# Mutating a nanobody against a Clostridia FeS cluster biogenesis domain-containing protein

The target is an FeS cluster biogenesis domain-containing protein from Clostridia.

Target sequence: MLDWIETRPIVKALLENERNSNSGKYNGERCFLTAYQIAILVDKENPEVRGKLPIGGKGVGPDSFSRQIAWHLSQEIDGEYFEGKLEIGFFSQSGLEDFTFDGGHQPSLNEFSMFRLREI

Starting nanobody, numbered sequentially along the chain: QVQLVESGGGLVQAGGTLKLSCAASGSISGIYDMAWYRQAPGKQRELVASIRSDDSTMYADSVKGRFTISKDNAENTLYLRMNSLKPEDTAVYYCKALRVYGGRQSTYWGQGTQVTVSS

In silico complex, binder last:
Amino acid sequence: MLDWIETRPIVKALLENERNSNSGKYNGERCFLTAYQIAILVDKENPEVRGKLPIGGKGVGPDSFSRQIAWHLSQEIDGEYFEGKLEIGFFSQSGLEDFTFDGGHQPSLNEFSMFRLREI
Amino acid sequence: QVQLVESGGGLVQAGGTLKLSCAASGSISGIYDMAWYRQAPGKQRELVASIRSDDSTMYADSVKGRFTISKDNAENTLYLRMNSLKPEDTAVYYCKALRVYGGRQSTYWGQGTQVTVSS
């Protein structure tokens, strides 16, 4: 199972640094990341944190790294660790057929919750 | 606003069973997930189990296989069936709801119900 206490500061740093760098009006705004994107990005620099868990994606069971990240983040909404700045949203599945992330992986339906740290 | 009221706590011998209930009322549309937390004396509040609106569930390792979270959408009630109780399960149990509606998110807590497991 995921060690959330070890993983949480890595996820926080990722969310703190994820910004829209190329949108003129919104340049520098914090972006939402889906749970699957968070899993991919954390695993890229911190593969030991994922351990034996499958990263996630289409055809992967419920105990994936991405699903456990989503589960823990949803429980951190309004929590002290993220100082009440954690926001949840839901990326629409409407009109999606061939949606992939880095490495050609397709997200599962349960990986479309998305998170950011709001600006104060 | 969402109101959460827990019930079903009490004193039970080790190996016993309890079923906790959490009745939700008020502005309950948009509840994304509900969860049980517990807090033992001198310890931090910890997540026990959660259930999402799509009925997917997650459990803390310490209770997996012994506890079952469920919900009754018609009665707007969350349950925690606790089997094979141990003295280490002694805590105040809290119900929590995360509501995501109208571009807003809010967390609601119940008052808690005491569970005491004697040896």

Every structure here, and every verdict on whether a mutation strengthens, weakens or preserves binding, is computed rather than measured.

## Y32T and K96H

If Y32T and K96H are introduced into the starting nanobody, binding is predicted to weaken sharply. Originally, Tyr32 in CDR1 rests against the target's Ile88 and Phe90, while Lys96 in CDR3 hydrogen-bonds to the side chain and backbone of target Gln75. The mutant cannot be placed reliably on the target, and either shorter side chain could be responsible.

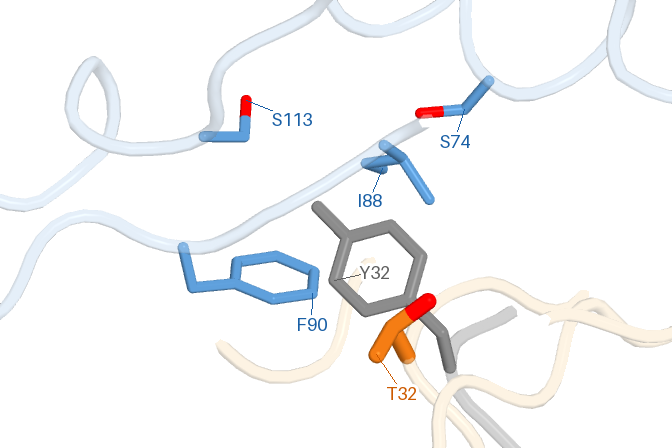
Y32T beside target Ile88 and Phe90, with the old side chain gray, the new one orange and target residues blue. These views use one predicted model apiece and draw its polar contacts as dashes; the description keeps to bonds found in a majority of the models.

## Y59N

The predicted outcome for Y59N, compared with the starting design, is a wash. Tyr59 in CDR2 has no consistent target contact, and asparagine only grazes target Met1, so little seems to be at stake. The starting design remains the current lead.

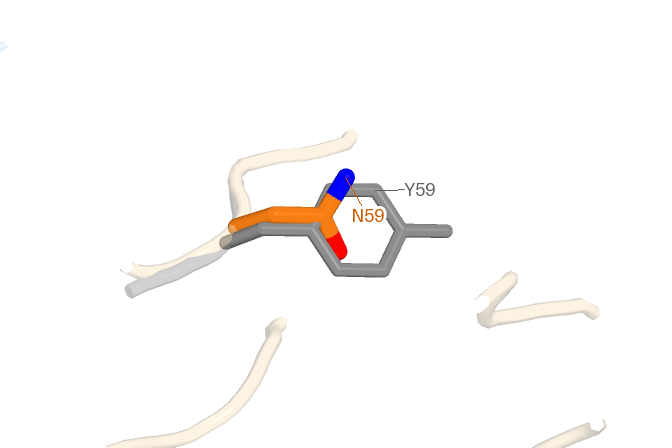
Y59N, with no target residue close enough to be drawn.

## Y32S and M58I

With the current lead as the baseline, Y32S plus M58I greatly lowers predicted affinity. The binder gives up both the Tyr32 ring and the flexible CDR2 methionine that lies against target Gln68 and Trp71. Small serine and branched isoleucine may fit these surfaces poorly, but there is no dependable model of the complex to check.

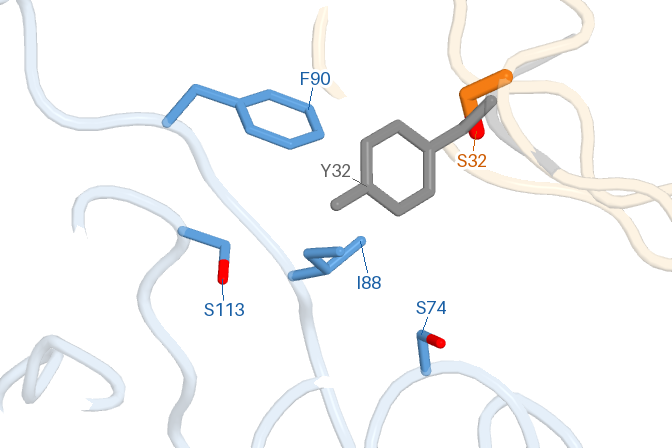
Y32S overlaid on the earlier design's pose, near target Ile88 and Phe90.

## M58W and K96D

The computed binding call for M58W with K96D is a large loss. Tryptophan adds bulk beside target Trp71, while aspartate reverses the charge and shortens the side chain that reached target Gln75. No clear binding arrangement emerges, and the two effects cannot be separated.

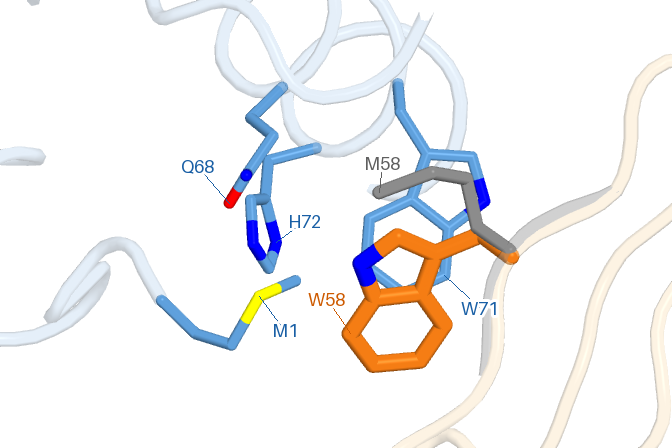
M58W overlaid on the earlier design's pose, near target Gln68, Trp71 and His72.

## Y32D and S56M

Benchmarked against the current lead, the Y32D and S56M mutant ranks lower for predicted binding. Asp32 keeps contact with target Phe90 but loses Ile88, while Met56 in CDR2 settles against target Arg67, which serine only brushed. Bonds to target Asp78 also shift from the binder's Thr107 to Lys96 and Trp109. A charge beside a hydrophobic patch plausibly costs more than the new contacts return.

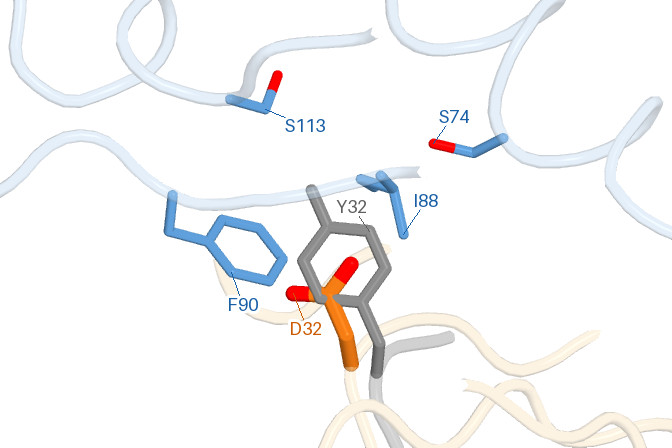
Y32D with target Ser74, Ile88, Phe90 and Ser113.

## K96F

If K96F alone is introduced, binding is expected to weaken severely. Phenylalanine's side chain cannot donate the hydrogen bonds that lysine makes to target Gln75, and the mutant finds no convincing position on the target. This single mutation shows that Lys96 matters in its own right, probably through those bonds.

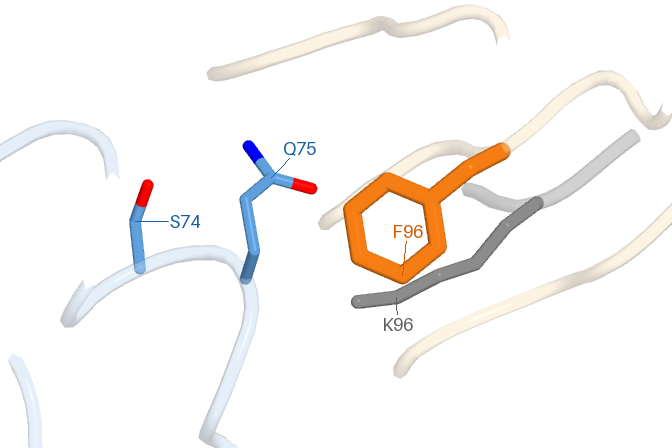
K96F with target Ser74 and Gln75.

## R52F and Q105F

The predicted outcome for R52F with Q105F, relative to the current lead, is a heavy loss. Arg52 in CDR2 lies against target Trp71. Gln105 in CDR3 touches target Ile77 and Glu87 and hydrogen-bonds to the backbone of Leu86 and Ile88, on a target strand. A phenyl ring cannot replace those bonds, though without a trustworthy complex the pair alone cannot assign blame.

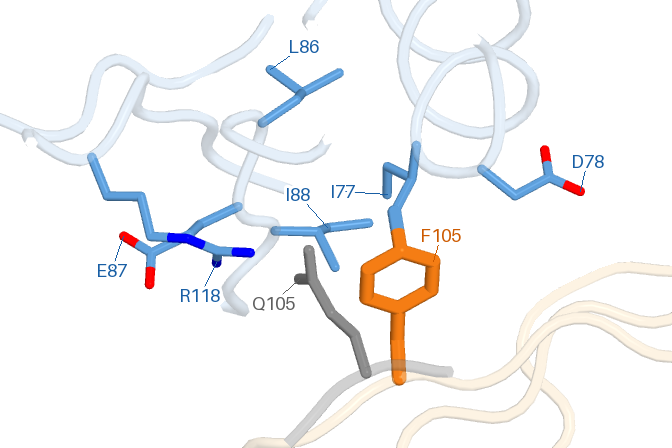
Q105F with target Ile77, Leu86, Glu87 and Ile88.

## R52F

Against the same baseline, R52F by itself raises predicted affinity. Phenylalanine keeps the contact with Trp71 on the target's helix, and its ring probably suits that aromatic surface better than charged arginine does. The binder's Met58 also gains contact with target Pro62 and Arg67, and its Tyr37 packs against target Gln75. This points to Q105F as the previous mutant's problem. The R52F mutant becomes the current lead.

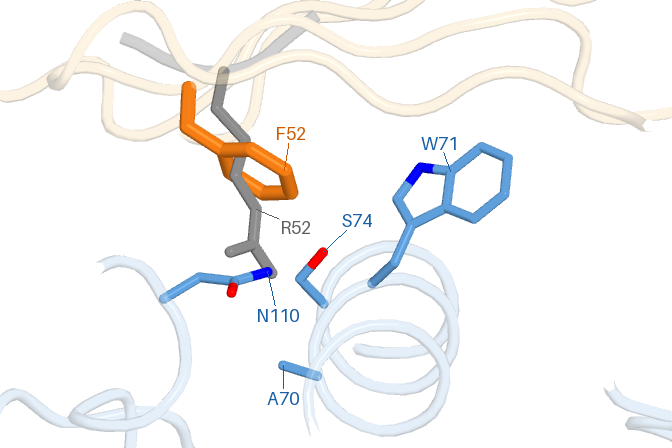
R52F with target Ala70, Trp71, Ser74 and Asn110.

## D33Q and S50W

The modelled binding call for D33Q with S50W is a large loss. Asp33 in CDR1 hydrogen-bonds to target Ser74 and Gln75, whereas glutamine holds only Gln75. In CDR2, Trp50 still contacts target Trp71 but lacks serine's hydrogen bond to it. Framework Leu47 also loses target Gln75, suggesting that larger side chains disturb a close polar fit along the helix.

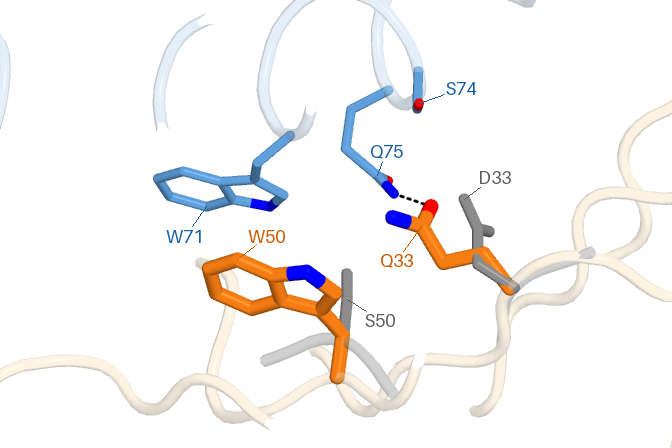
D33Q and S50W with target Trp71, Ser74 and Gln75.

## S29E and F52M

Compared with the current lead, the S29E and F52M mutant ranks lower for predicted binding. Position 29 in CDR1 has no lasting target contact before or after. Met52 still meets target Trp71, but the extra Tyr37 and Met58 packing that the binder gained with phenylalanine disappears. Losing the ring is therefore the likelier cause.

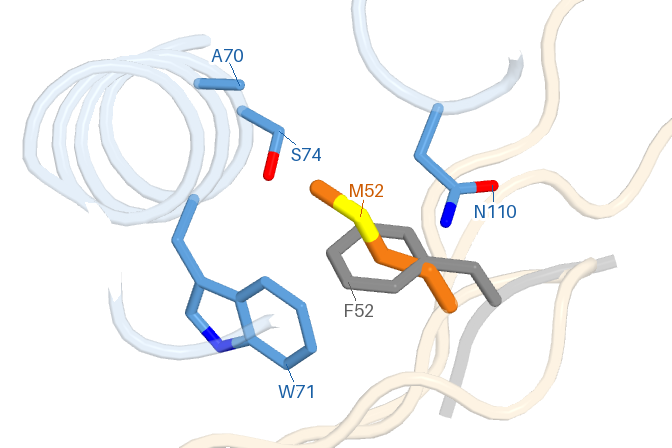
F52M with target Ala70, Trp71, Ser74 and Asn110.

## F52L and T57V

If F52L and T57V go into CDR2, binding is predicted to weaken. Leu52 contacts target Asn110 in place of Trp71, while binder position 57 only skims target Pro62 with either side chain. Although the mutations are not separated, hydrophobicity alone seems insufficient at position 52.

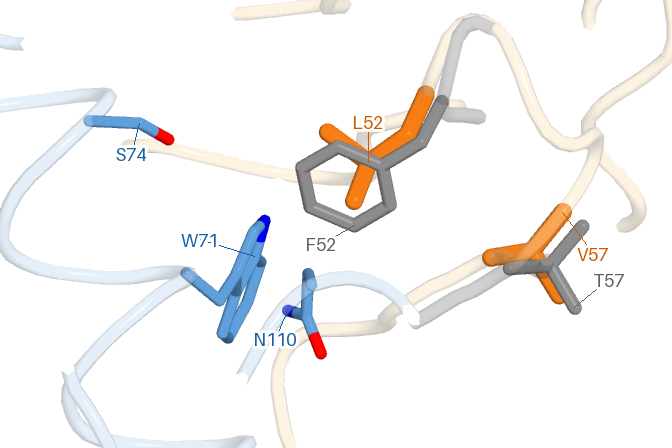
F52L and T57V with target Trp71, Ser74 and Asn110.

## K96N and L98F

The computed outcome for K96N with L98F, set against the current lead, is a steep loss. Asparagine may be too short to reproduce lysine's bonds to target Gln75, and phenylalanine may crowd the spot where CDR3's Leu98 meets target Ser74 and Ile77. The mutant's placement is too uncertain to confirm either idea.

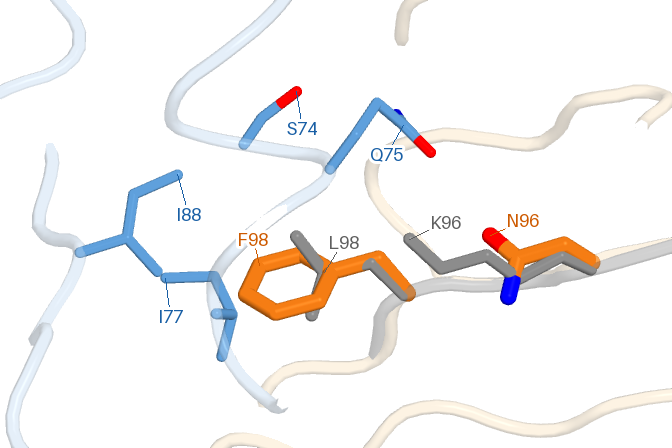
K96N and L98F overlaid on the earlier design's pose, near target Ser74, Gln75 and Ile77.

## Y32V and A35L

Relative to the current lead, Y32V plus A35L sharply lowers predicted affinity. Val32 reaches target Phe90 but not Ile88. Leu35 in CDR1 presses against target Gln75, which alanine scarcely reached, and the binder's Leu98 shifts from target Ser74 to Ile88. Both the missing ring and a bulky nonpolar group beside a polar residue could contribute.

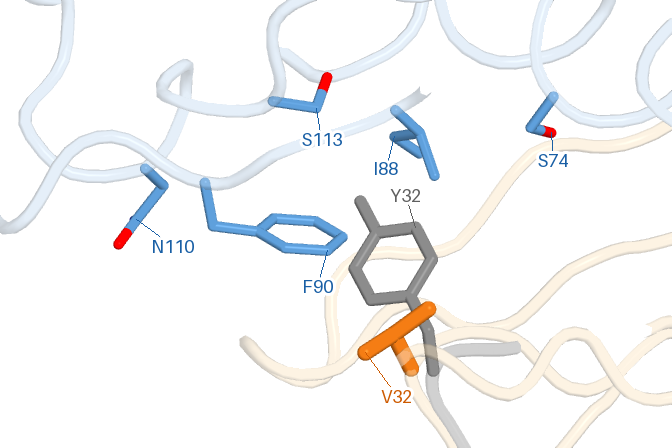
Y32V with target Ser74, Ile88 and Phe90.

## Q105Y

The predicted binding call for Q105Y is a large loss. Gln105 hydrogen-bonds to the target backbone at Leu86 and Ile88, and with tyrosine there no credible complex forms in the model. As with phenylalanine earlier, a ring appears to be a poor substitute for an amide that can both donate and accept bonds along a strand.

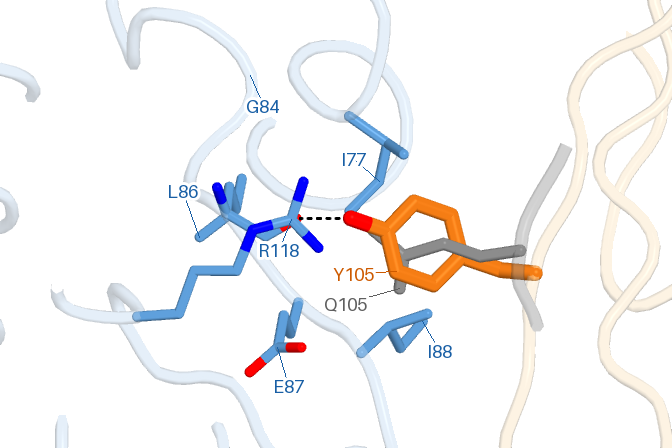
Q105Y with target Ile77, Leu86, Glu87 and Ile88.

## Y32L and V100L

Benchmarked against the current lead, the Y32L and V100L mutant ranks far lower for computed binding. Tyr32 and CDR3's Val100 both cover target Ile88 and Phe90. Afterward, Leu32 holds only Phe90, and Leu100 hardly reaches either. This hydrophobic patch seems to need a matching shape as well as nonpolar chemistry.

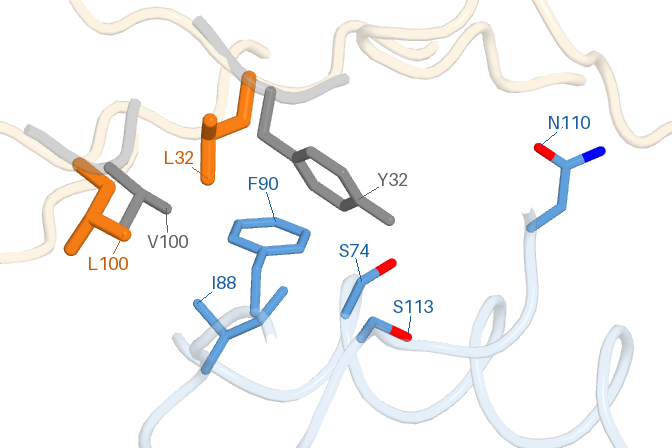
Y32L and V100L with target Ile88 and Phe90.

## Y59V and T107V

If Y59V and T107V are introduced, binding is predicted to improve. In CDR3, valine gives up threonine's hydrogen bond to target Asp78 but packs against both Asp78 and Ile77. The binder's Leu98 trades target Ser74 for Ile88, and position 59 stays at the fringe. Nonpolar contact with target Ile77 is a plausible source of the gain, though neither mutation is tested alone. Both join R52F in the current lead.

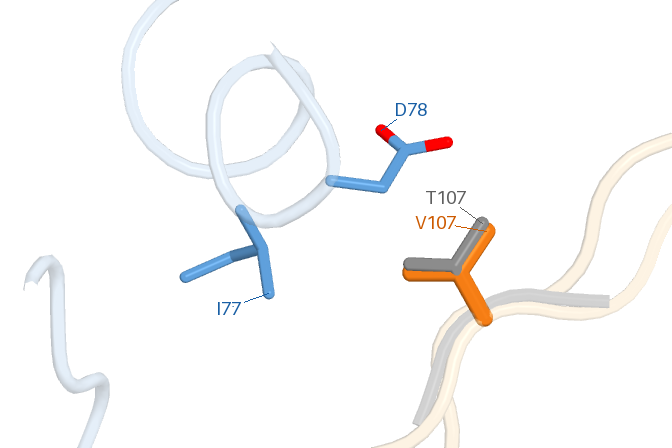
T107V with target Ile77 and Asp78.

## Y32V and F52L

The predicted outcome for Y32V with F52L, compared with the updated lead, is a major loss. Val32 again lets go of target Ile88, and Leu52 makes only glancing contact with target Trp71. Removing both rings probably loosens the binder at the strand and the helix together.

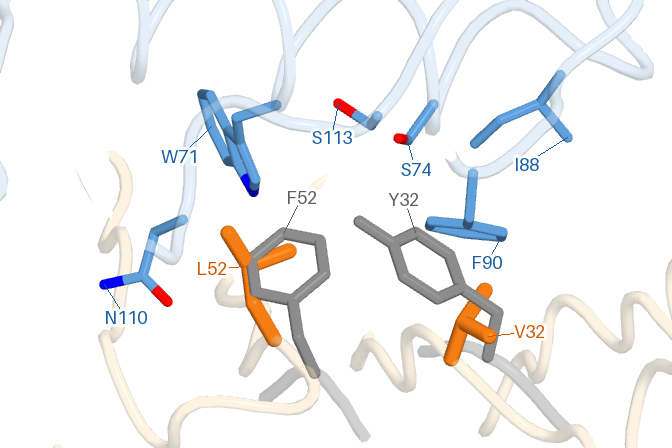
Y32V and F52L with target Trp71, Ile88 and Phe90.

## F52Y

With the current lead as the baseline, F52Y lowers predicted affinity. Tyrosine keeps target Trp71 and adds Asn110, while the binder's Ser56 loses target Leu109. These contacts do not clearly explain the drop, although the added hydroxyl may be costly to bury.

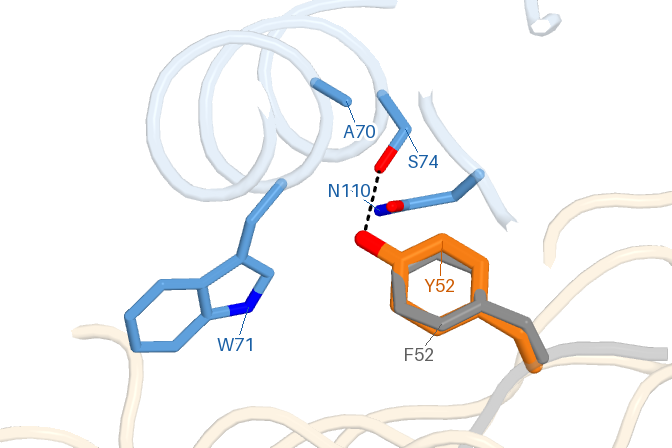
F52Y with target Ala70, Trp71, Ser74 and Asn110.

## A35S and S53N

The computed binding call for A35S with S53N is a gain. Ser35 hydrogen-bonds to target Gln75, which alanine only brushed, while position 53 in CDR2 has no stable target contact either way. Some contacts lapse, including the bond from binder Asp33 to target Ser74. The small added hydroxyl is the likelier contributor, but its effect is not isolated. Both mutations are carried forward.

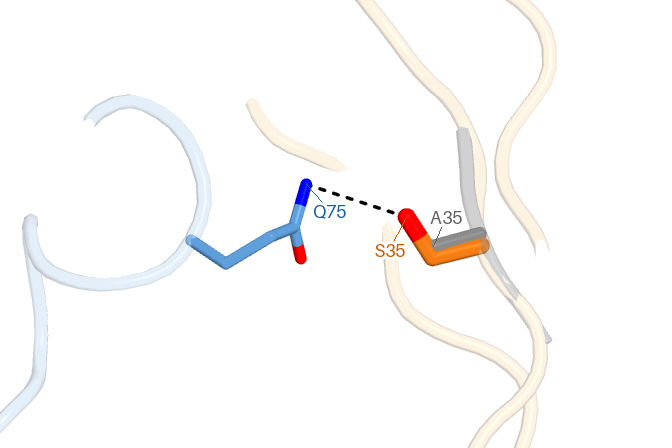
A35S with target Gln75.

## What this target wants from a binder

The best design overall carries A35S, R52F, S53N, Y59V and T107V. It ranks far above the start for predicted binding, and its interface is modelled with confidence.

Final sequence: QVQLVESGGGLVQAGGTLKLSCAASGSISGIYDMSWYRQAPGKQRELVASIFNDDSTMVADSVKGRFTISKDNAENTLYLRMNSLKPEDTAVYYCKALRVYGGRQSVYWGQGTQVTVSS

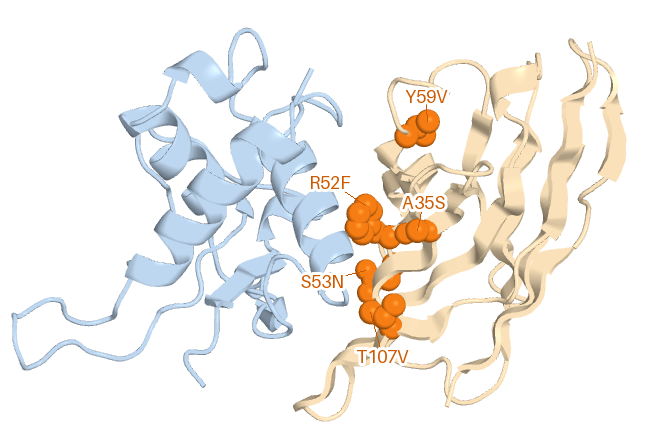
The whole final complex, with the target pale blue, the binder pale orange and side chains that differ from the start as orange spheres.

The predictions favor a binder that grips both the target's helix around Trp71 and Gln75 and the strand running through Ile88. Target Trp71 is best served by phenylalanine at binder position 52, supported by a small hydrogen-bonding Ser50 and a flexible Met58. Target Gln75 favors polar partners, supplied by the binder's Asp33, Ser35, Tyr37 and Lys96. In the final model, that long, positive lysine also forms a salt bridge with target Asp78.

Along the strand, the predictions favor keeping the binder's Gln105 for backbone hydrogen bonds, with Tyr32 over target Ile88 and Phe90 and Val100 beside Phe90. Nonpolar Leu98 and Val107 on the binder cover target Ile77.

The clearest things to avoid in the binder are aromatic rings at 96 or 105 and an extra hydroxyl on the ring at 52. Every mutant that replaces Tyr32 also fares worse, as do those with bulky residues at 33, 35 or 50, although that evidence comes from paired mutations. Overall, the predictions favor preserving the polar bonds to target Gln75 and the strand backbone while refining the packing around them.